# Nanobody substitutions against a FecR protein domain-containing protein

Target, a FecR protein domain-containing protein: MTTRRDWLLAASVLPLARAGALLASGTVEKGVYRVRGDVRVNGRPAVPGMDVKAGDVVATGPDGEAVFVVYRDAFLVRANSRVEMQGTAGALLVTGLRLATGAILSVFPPGERKTIRTATATIGIRGTGVYVEAEPARTYVCTCYGEADLEPADDPAERETVRTVHHDEPRYVMAKGMPQMIMKAPVVNHTDAELTLLESLVGREPAFAGKGYKSY

Starting nanobody, numbered sequentially along the chain: QVQLQESGGGLVQAGGSLRLSCAASGTLSDNYDMGWYRQAPGKEREFVATIFDYNITVYADSVKGRFTISRDNAKNTVYLQMNSLKPEDTAVYYCAVSNDGGLVLSGDYDYWGQGTQVTVSS

Here is the predicted structure of the unmutated complex.
Amino acid sequence: MTTRRDWLLAASVLPLARAGALLASGTVEKGVYRVRGDVRVNGRPAVPGMDVKAGDVVATGPDGEAVFVVYRDAFLVRANSRVEMQGTAGALLVTGLRLATGAILSVFPPGERKTIRTATATIGIRGTGVYVEAEPARTYVCTCYGEADLEPADDPAERETVRTVHHDEPRYVMAKGMPQMIMKAPVVNHTDAELTLLESLVGREPAFAGKGYKSY
Amino acid sequence: QVQLQESGGGLVQAGGSLRLSCAASGTLSDNYDMGWYRQAPGKEREFVATIFDYNITVYADSVKGRFTISRDNAKNTVYLQMNSLKPEDTAVYYCAVSNDGGLVLSGDYDYWGQGTQVTVSS
């Protein structure tokens, strides 16, 4: 049932029944679920089952990609990314994340407020699936469902609230010096299937499920 | 290298059923995933279903409740049971494998099958 690969990578960790632990519902309570290529947590090579908590830094190389769960939040981190998990250090719950570079797909439960920060944006999240790409001069944000407050870092008064059900209002949030700080964007680089996996890992479904939308 | 052998396509009336199979052979890692995509003429290839570790299944919304993906680990074979078929399900169905820790969700795969035609007549 549980794959043995989690345990083949451990250097001096106990052989254990945690093995990505078989959960009654098929959910993963916490930790790294999948690793491709070069992925590190606090500088250590990531392996399935490795814990990820508030205060941790997840980094991916050019061939790196990772899926991990922190309590009720799930994340897919793209290549060339640096992500700081935020909250009380070592705590089970995160309050958000800082995406310094790269891209991350995130799913958060309803009723909880989270914050994603980049060089150009502060993104206040309420009950969403959200995809973010961070570049020095702009941030791409697709609020795949739910509600997000998009706030340009260099001009917070130009904030915009988006409310979506299925990728309706993707945006760029620009660095200082642009006539328009928040601009329309296309849907790029993430899929409904990826969101569905992330939600299922934490025992949920995306808000668009069963509503007949065309898939991305 | 990994080889994929698909079977089970054909012509079926709307409302009918088909079962697709895809057997994987060759050098498989401990963490490979198998899934299905489909491509209708003139359209982009679209995700259908994937089965992951711990029997986690992911379906496209258009097929959820009608299609069921399953896996026989002893045969390294994935199946797609397709019920309540509709004319819009007409496509070439491709088996896909990710054999390097990547996910069979993004359309970028290590290996593809040749495809099997499914045609649903009205």
């Amino acid at each position: 049932m549980t794959t043995r690969r989690d345990w083949l990578l451990a250097a001096s960790v106990l052989p254990l029944a945690r093995a990505g632990a078989l959960l009654a519902s098929g959910t993963v309570e916490k930790g790294v679920y999948r690793v491709r290529g070069d992925v590190r947590v606090n500088g250590r090579p990531a392996v399935p089952g490795m814990d990820v908590k508030a205060g941790d830094v997840v980094a991916t190389g050019p061939d790196g990609e990772a899926v991990f769960v922190v309590y009720r939040d799930a994340f897919l981190v793209r290549a060339n990314s640096r992500v700081e998990m935020q909250g009380t250090a070592g705590a089970l719950l995160v309050t958000g994340l800082r995406l310094a570079t790269g891209a991350i797909l995130s799913v958060f439960p309803p009723g909880e407020r989270k914050t994603i920060r980049t060089a150009t944006a502060t993104i206040g999240i309420r009950g969403t699936g959200v995809y973010v790409e961070a570049e020095p001069a702009r941030t791409y944000v697709c609020t795949c469902y739910g509600e997000a407050d998009l706030e340009p870092a260099d001009d917070p008064a130009e904030r915009e609230t988006v409310r979506t059900v299925h990728h309706d209002e993707p945006r760029y949030v620009m660095a200082k010096g642009m006539p328009q700080m928040i601009m329309k964007a296309p849907v790029v680089n993430h899929t409904d299937a990826e969101l569905t996996l992330l939600e299922s890992l934490v025992g949920r479904e995306p808000a668009f499920a069963g509503k007949g939308y065309k898939s991305y | 290298q990994v080889q994929l052998q698909e079977s089970g396509g054909g012509l079926v009336q709307a409302g009918g059923s088909l079962r697709l199979s895809c057997a994987a052979s060759g050098t498989l890692s401990d963490n490979y995933d198998m899934g299905w995509y489909r491509q209708a003429p003139g359209k982009e290839r679209e995700f259908v279903a994937t089965i992951f570790d711990y029997n986690i299944t992911v379906y496209a919304d258009s097929v959820k409740g009608r299609f069921t993906i399953s896996r026989d680990n002893a045969k390294n074979t994935v199946y797609l049971q397709m019920n309540s078929l509709k004319p819009e399900d007409t496509a070439v169905y491709y088996c896909a494998v990710s054999n390097d820790g990547g996910l069979v969700l993004s359309g970028d795969y290590d290996y593809w099958g040749q495809g099997t035609q499914v045609t649903v007549s009205s």

All structures and effects on binding here are computed, and none has been measured.

## Ile56→Arg

Relative to the starting parent sequence, Ile56→Arg is predicted to favor complex formation. In CDR2, isoleucine rests against target Gly26 and Tyr33. The longer, charged arginine forms a salt bridge with target Glu29 and hydrogen bonds to the backbones of Ser25, Thr27 and Ser200 and the Ser200 side chain, while lying against Gly26, Leu197 and Leu201. This network probably explains the gain, although the pose also shifts. The mutant becomes the parent sequence.

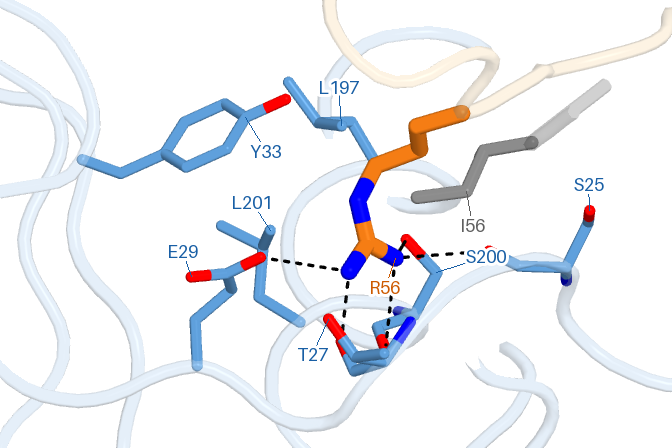
Ile56→Arg, with the old side chain gray, the new one orange, and target residues including Glu29 and Ser200 blue. These views use one predicted model apiece and draw its polar contacts as dashes; a bond that most other predictions lack is treated as absent in the text.

## Gly101→Phe

The Gly101→Phe mutant is a much weaker predicted binder than the parent sequence. The backbone of this CDR3 glycine hydrogen bonds to target Arg34, whereas the mutant cannot be placed reliably. A ring may not fit here, or the loop may need glycine's flexibility. Gly101 stays.

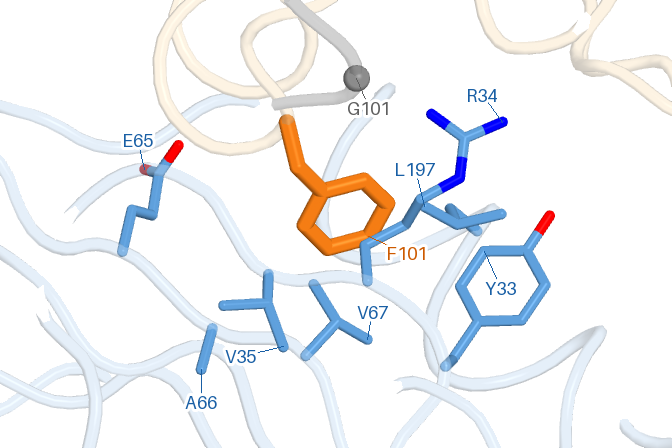
Gly101→Phe laid onto the parent pose, near target Tyr33, Arg34 and Val67.

## Asp100→Leu

With Asp100→Leu, the nanobody is expected to bind far less tightly than the parent sequence. The CDR3 aspartate only grazes target Val35 and Arg36, and leucine finds no lasting partner. Such small contact changes do not explain the drop. Asp100 stays.

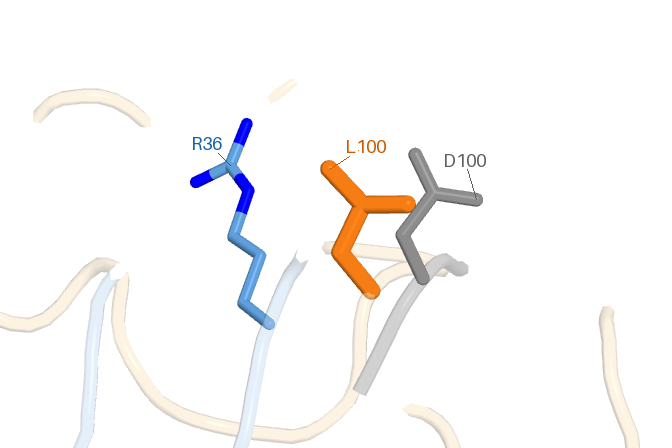
Asp100→Leu beside target Arg36.

## Asp30→Lys, Asp33→Val, Phe52→Trp and Val104→Ile

Together, these substitutions strongly disfavor modeled complex formation. In the parent sequence, Asp33 of CDR1 pairs with target Arg34, Phe52 leans on target Leu197, Val104 skims target Arg36, and Asp30 has no stable contact. The mutant has no dependable pose. Losing the salt bridge or enlarging the ring could be responsible, but neither is isolated, and all four are dropped.

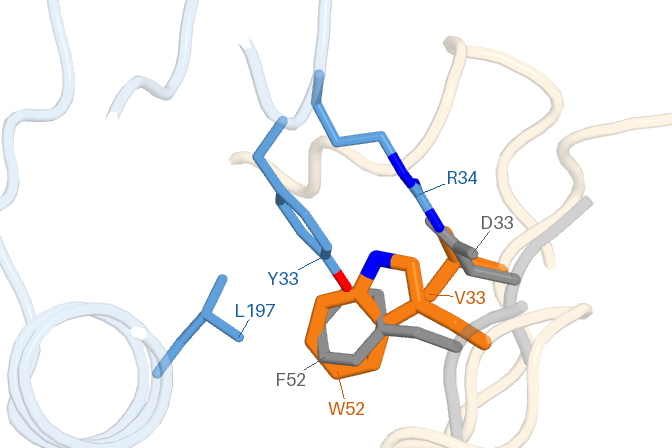
Phe52→Trp and Asp33→Val laid onto the parent pose, with target Tyr33, Arg34 and Leu197.

## Asp33→Asn and Asn55→His

Set against the parent sequence, this mutant is computed to be a far weaker binder, and its placement is uncertain. Asparagine keeps roughly the shape of Asp33 but lacks the charge that attracts target Arg34. Since Asn55 merely brushes target Ser25, the lost charge is the likelier cause, though the two effects cannot be separated. Neither substitution is kept.

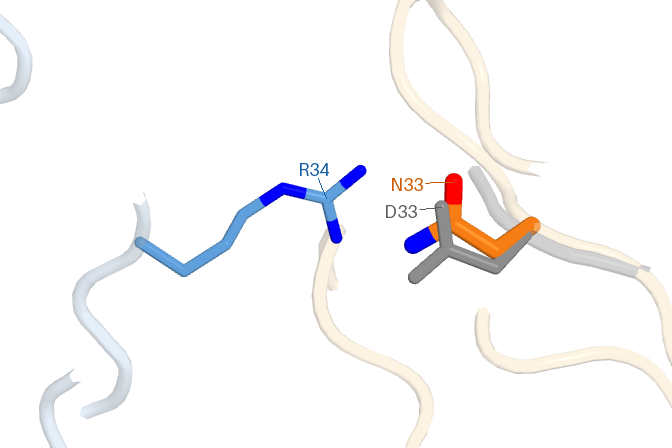
Asp33→Asn laid onto the parent pose, beside target Arg34.

## Arg56→Tyr

The Arg56→Tyr mutant is predicted to bind much less tightly than the parent sequence. No reliable complex emerges. Tyrosine cannot form the salt bridge to target Glu29, and one hydroxyl is presumably a poor replacement for arginine's several hydrogen bond donors. Arg56 stays.

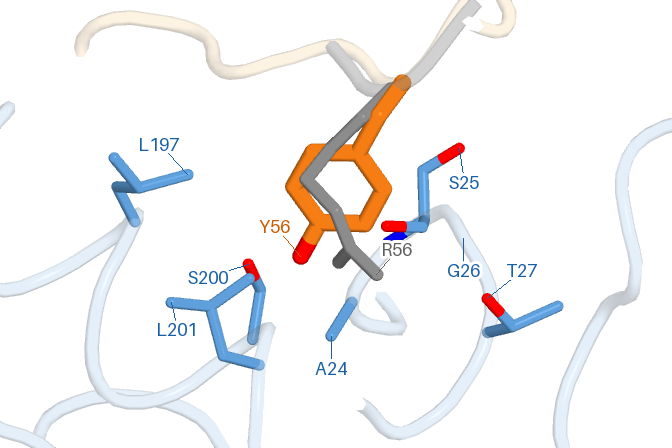
Arg56→Tyr laid onto the parent pose, near target Ser25, Thr27 and Ser200.

## Leu105→Val

Relative to the parent sequence, Leu105→Val strongly favors predicted complex formation. Both CDR3 residues sit against the helical target residues Ala193, Glu194 and Leu197 and make a backbone hydrogen bond to target Thr191. Binder Ser106 gains a hydrogen bond to target Glu194, while binder Ser98 loses one to target Arg36. The shorter valine may seat the loop better, though the contacts hardly explain so large a gain. Val105 is carried forward.

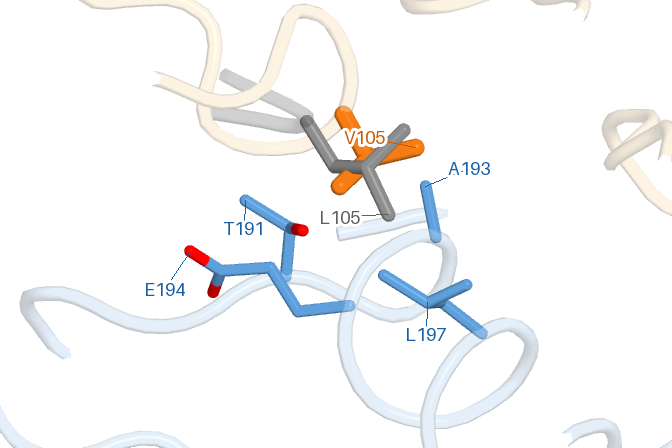
Leu105→Val with target Thr191, Ala193, Glu194 and Leu197.

## Gly101→Tyr

The Gly101→Tyr mutant is modeled as a far weaker binder than the parent sequence. Glycine lightly touches the target strand from Arg34 to Arg36, and tyrosine leaves the pose unresolved. As with phenylalanine, bulk or lost flexibility is a plausible cause. Gly101 stays.

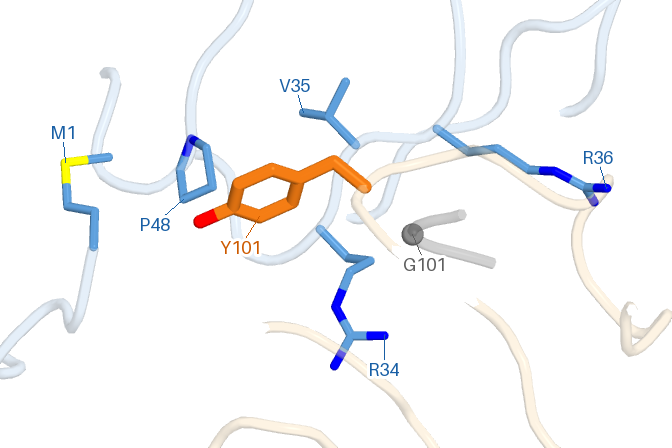
Gly101→Tyr laid onto the parent pose, along target Arg34, Val35 and Arg36.

## Gly102→Asp

With Gly102→Asp, expected binding is much looser than for the parent sequence. Gly102 hydrogen bonds through its backbone to target Arg34, while the mutant has no trustworthy placement. An acid might seem suited to the nearby target arginines, but the loop may depend on a conformation that glycine allows. Gly102 stays.

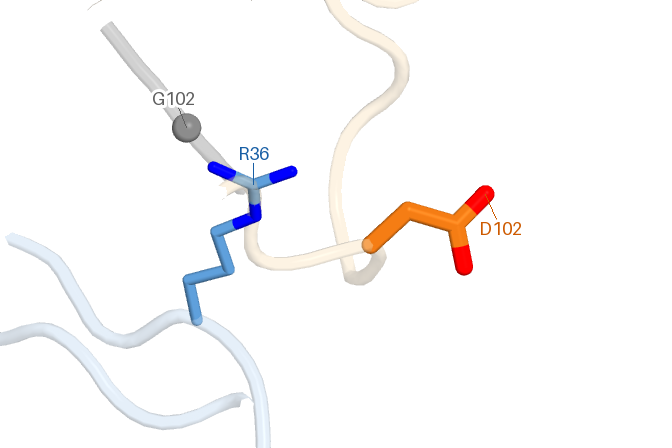
Gly102→Asp laid onto the parent pose, beside target Arg36.

## Tyr54→Gly and Ser106→Arg

This pair leaves predicted complex formation essentially unaffected. Removing Tyr54 costs only glancing contact with target Thr3 and Arg4. Arg106 replaces serine's hydrogen bond to target Glu194 with salt bridges to Glu65 and Glu194, and lies against target Leu76 and the like-charged Arg78. Repulsion may offset the new attractions. The parent sequence is unchanged.

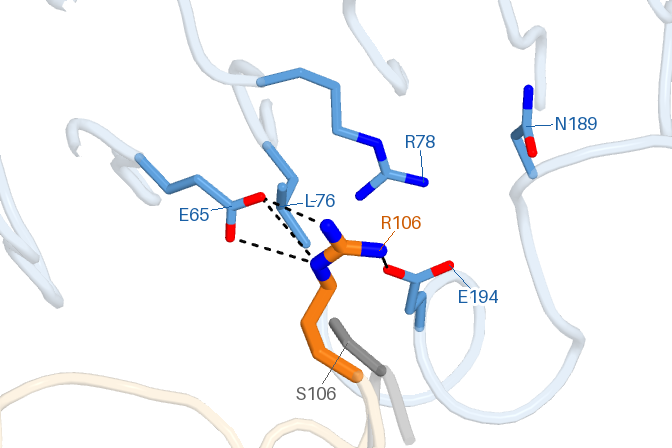
Ser106→Arg among target Glu65, Leu76, Arg78 and Glu194.

## Arg56→Ala and Val105→Leu

Set against the parent sequence, this mutant is a far weaker predicted binder, with no well-defined pose. Alanine cannot make arginine's polar links to target Thr27, Glu29 and Ser200, and leucine undoes the favorable substitution beside target Leu197. Both probably contribute, and neither is kept.

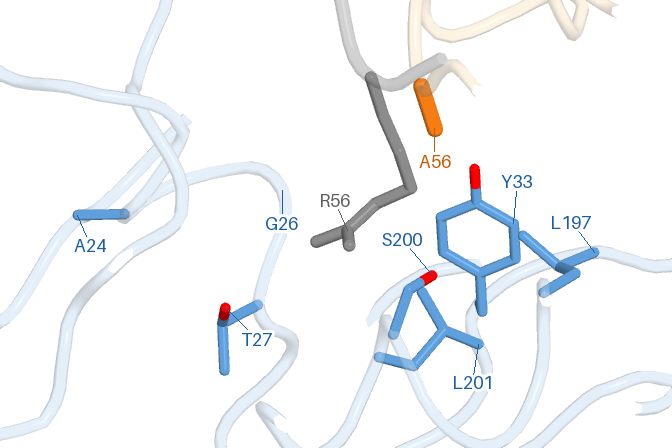
Arg56→Ala near target Thr27, Ser200 and Leu201.

## Phe52→Leu, Asp100→Lys, Gly101→Asp and Ser106→Thr

This mutant is computed to bind far less tightly than the parent sequence. Leu52 keeps contact with target Tyr33 but loses Leu197, Lys100 gives up a salt bridge to target Arg36, and Asp101 only skims the target strand. Thr106 touches target Glu194 without serine's hydrogen bond. Binder Arg56 and Val105 also lose hydrogen bonds, although binder Asp53 gains a salt bridge to target Arg34. No single substitution can be blamed, and all are dropped.

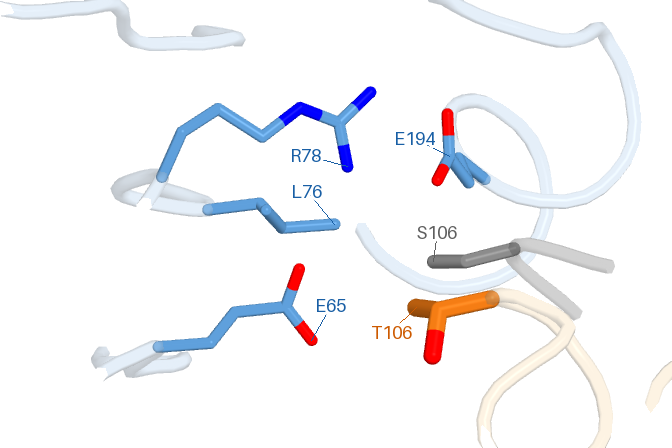
Ser106→Thr among target Glu65, Leu76, Arg78 and Glu194.

## Val58→Ile and Ser98→Ala

Relative to the parent sequence, this pair favors modeled complex formation. In CDR2, Ile58 keeps valine's contacts with target Thr196 and Leu197 but not Ala193, and neither residue at binder position 98 steadily touches the target. Binder Asp108 also ends up near the like-charged target Glu65. The contacts do not explain the gain. Both substitutions are carried forward.

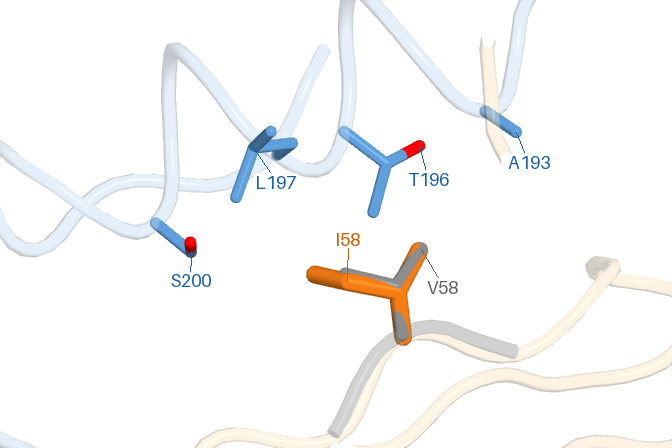
Val58→Ile with target Ala193, Thr196, Leu197 and Ser200.

## Phe52→Met, Tyr54→Gln, Asn55→Gly and Asp108→His

This mutant is a stronger predicted binder than the parent sequence. Phe52 lies against target Arg34 and Leu197, whereas the flexible methionine meets Tyr33 and Leu197. Binder positions 54 and 55 have no lasting contact before or after. His108 removes a negative charge near target Glu65, which may relieve repulsion. Binder Asp33 and Asp53 regain salt bridges to target Arg34, while target Arg36 trades a salt bridge with binder Asp110 for packing with binder Tyr109. All four substitutions are kept, with none singled out.

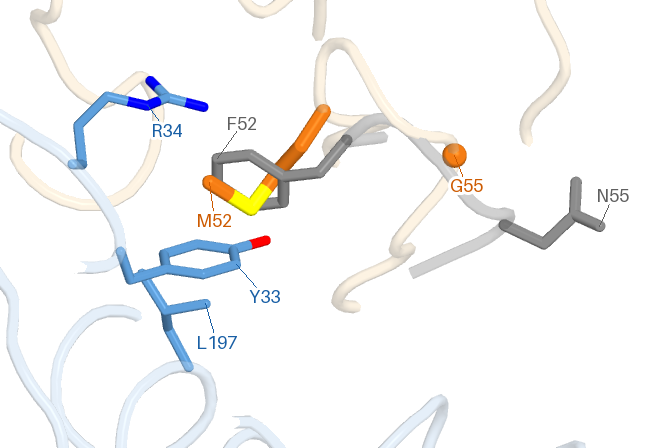
Phe52→Met and Asn55→Gly with target Tyr33, Arg34 and Leu197.

## Ile58→Val

The Ile58→Val mutant is expected to bind about as tightly as the parent sequence. Both side chains cover target Thr196 and Leu197, and contacts around target Arg34 rearrange. Isoleucine's extra carbon apparently matters little in this background. Ile58 stays.

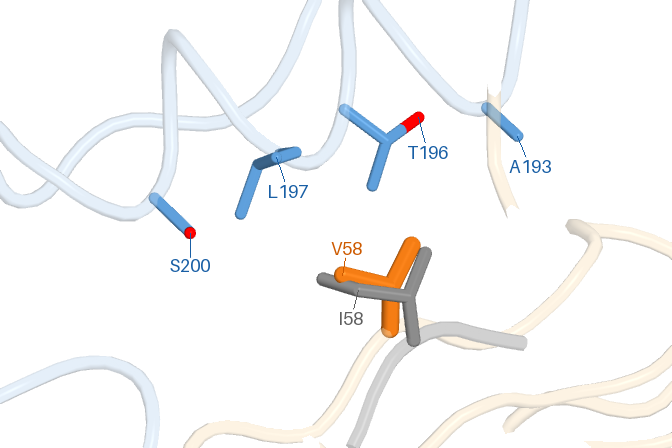
Ile58→Val with target Ala193, Thr196, Leu197 and Ser200.

## Asp100→Phe

Relative to the parent sequence, Asp100→Phe leaves computed complex formation about the same. Either residue only brushes target Val35 and Arg36. A negative charge therefore seems dispensable here, and leucine's poor result in an earlier background remains unexplained. Asp100 stays.

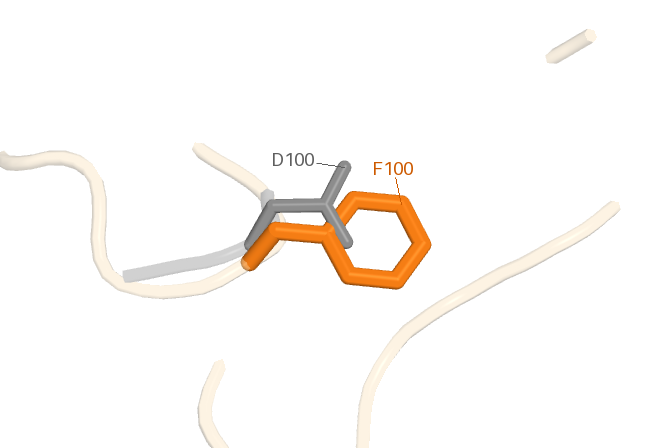
Asp100→Phe, with no target residue close enough to draw.

## Resulting design and target preferences

The best design carries Phe52→Met, Tyr54→Gln, Asn55→Gly, Ile56→Arg, Val58→Ile, Ser98→Ala, Leu105→Val and Asp108→His. Its interface is confidently modeled, and its predicted binding is far better than at the start.

Sequence: QVQLQESGGGLVQAGGSLRLSCAASGTLSDNYDMGWYRQAPGKEREFVATIMDQGRTIYADSVKGRFTISRDNAKNTVYLQMNSLKPEDTAVYYCAVANDGGLVVSGHYDYWGQGTQVTVSS

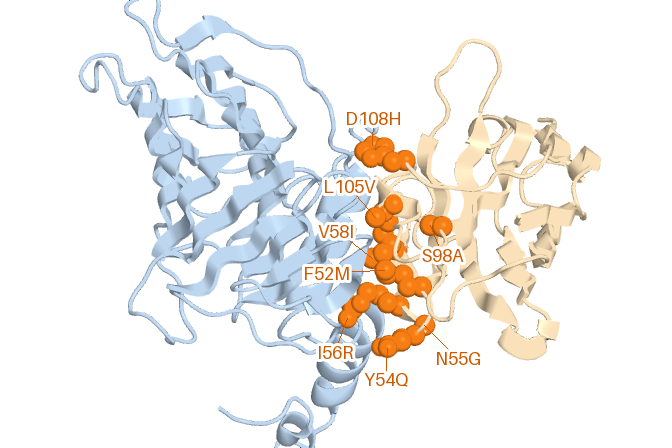
The whole complex, with the target pale blue, the binder pale orange and substituted side chains as orange spheres.

The predictions favor arginine at binder position 56, linking target Glu29, Ser200 and nearby backbone. Around target Leu197 they favor hydrophobic binder side chains: valine over leucine at 105, valine or isoleucine at 58, and Met52 and Leu103 alongside. Target Arg34 is met by the binder's acidic Asp33 and Asp53, and target Glu194 by the hydroxyl of Ser106. The untested framework residues Phe47, Asp61 and Lys64 contact target Ala193, Gly210 and Glu205, respectively.

The predictions argue against replacing binder Arg56, placing aromatic rings at Gly101 or putting aspartate at Gly102. Less certainly, because the evidence comes from combined substitutions, they favor keeping the charge of binder Asp33 and avoiding like charges beside target Glu65 and Arg78.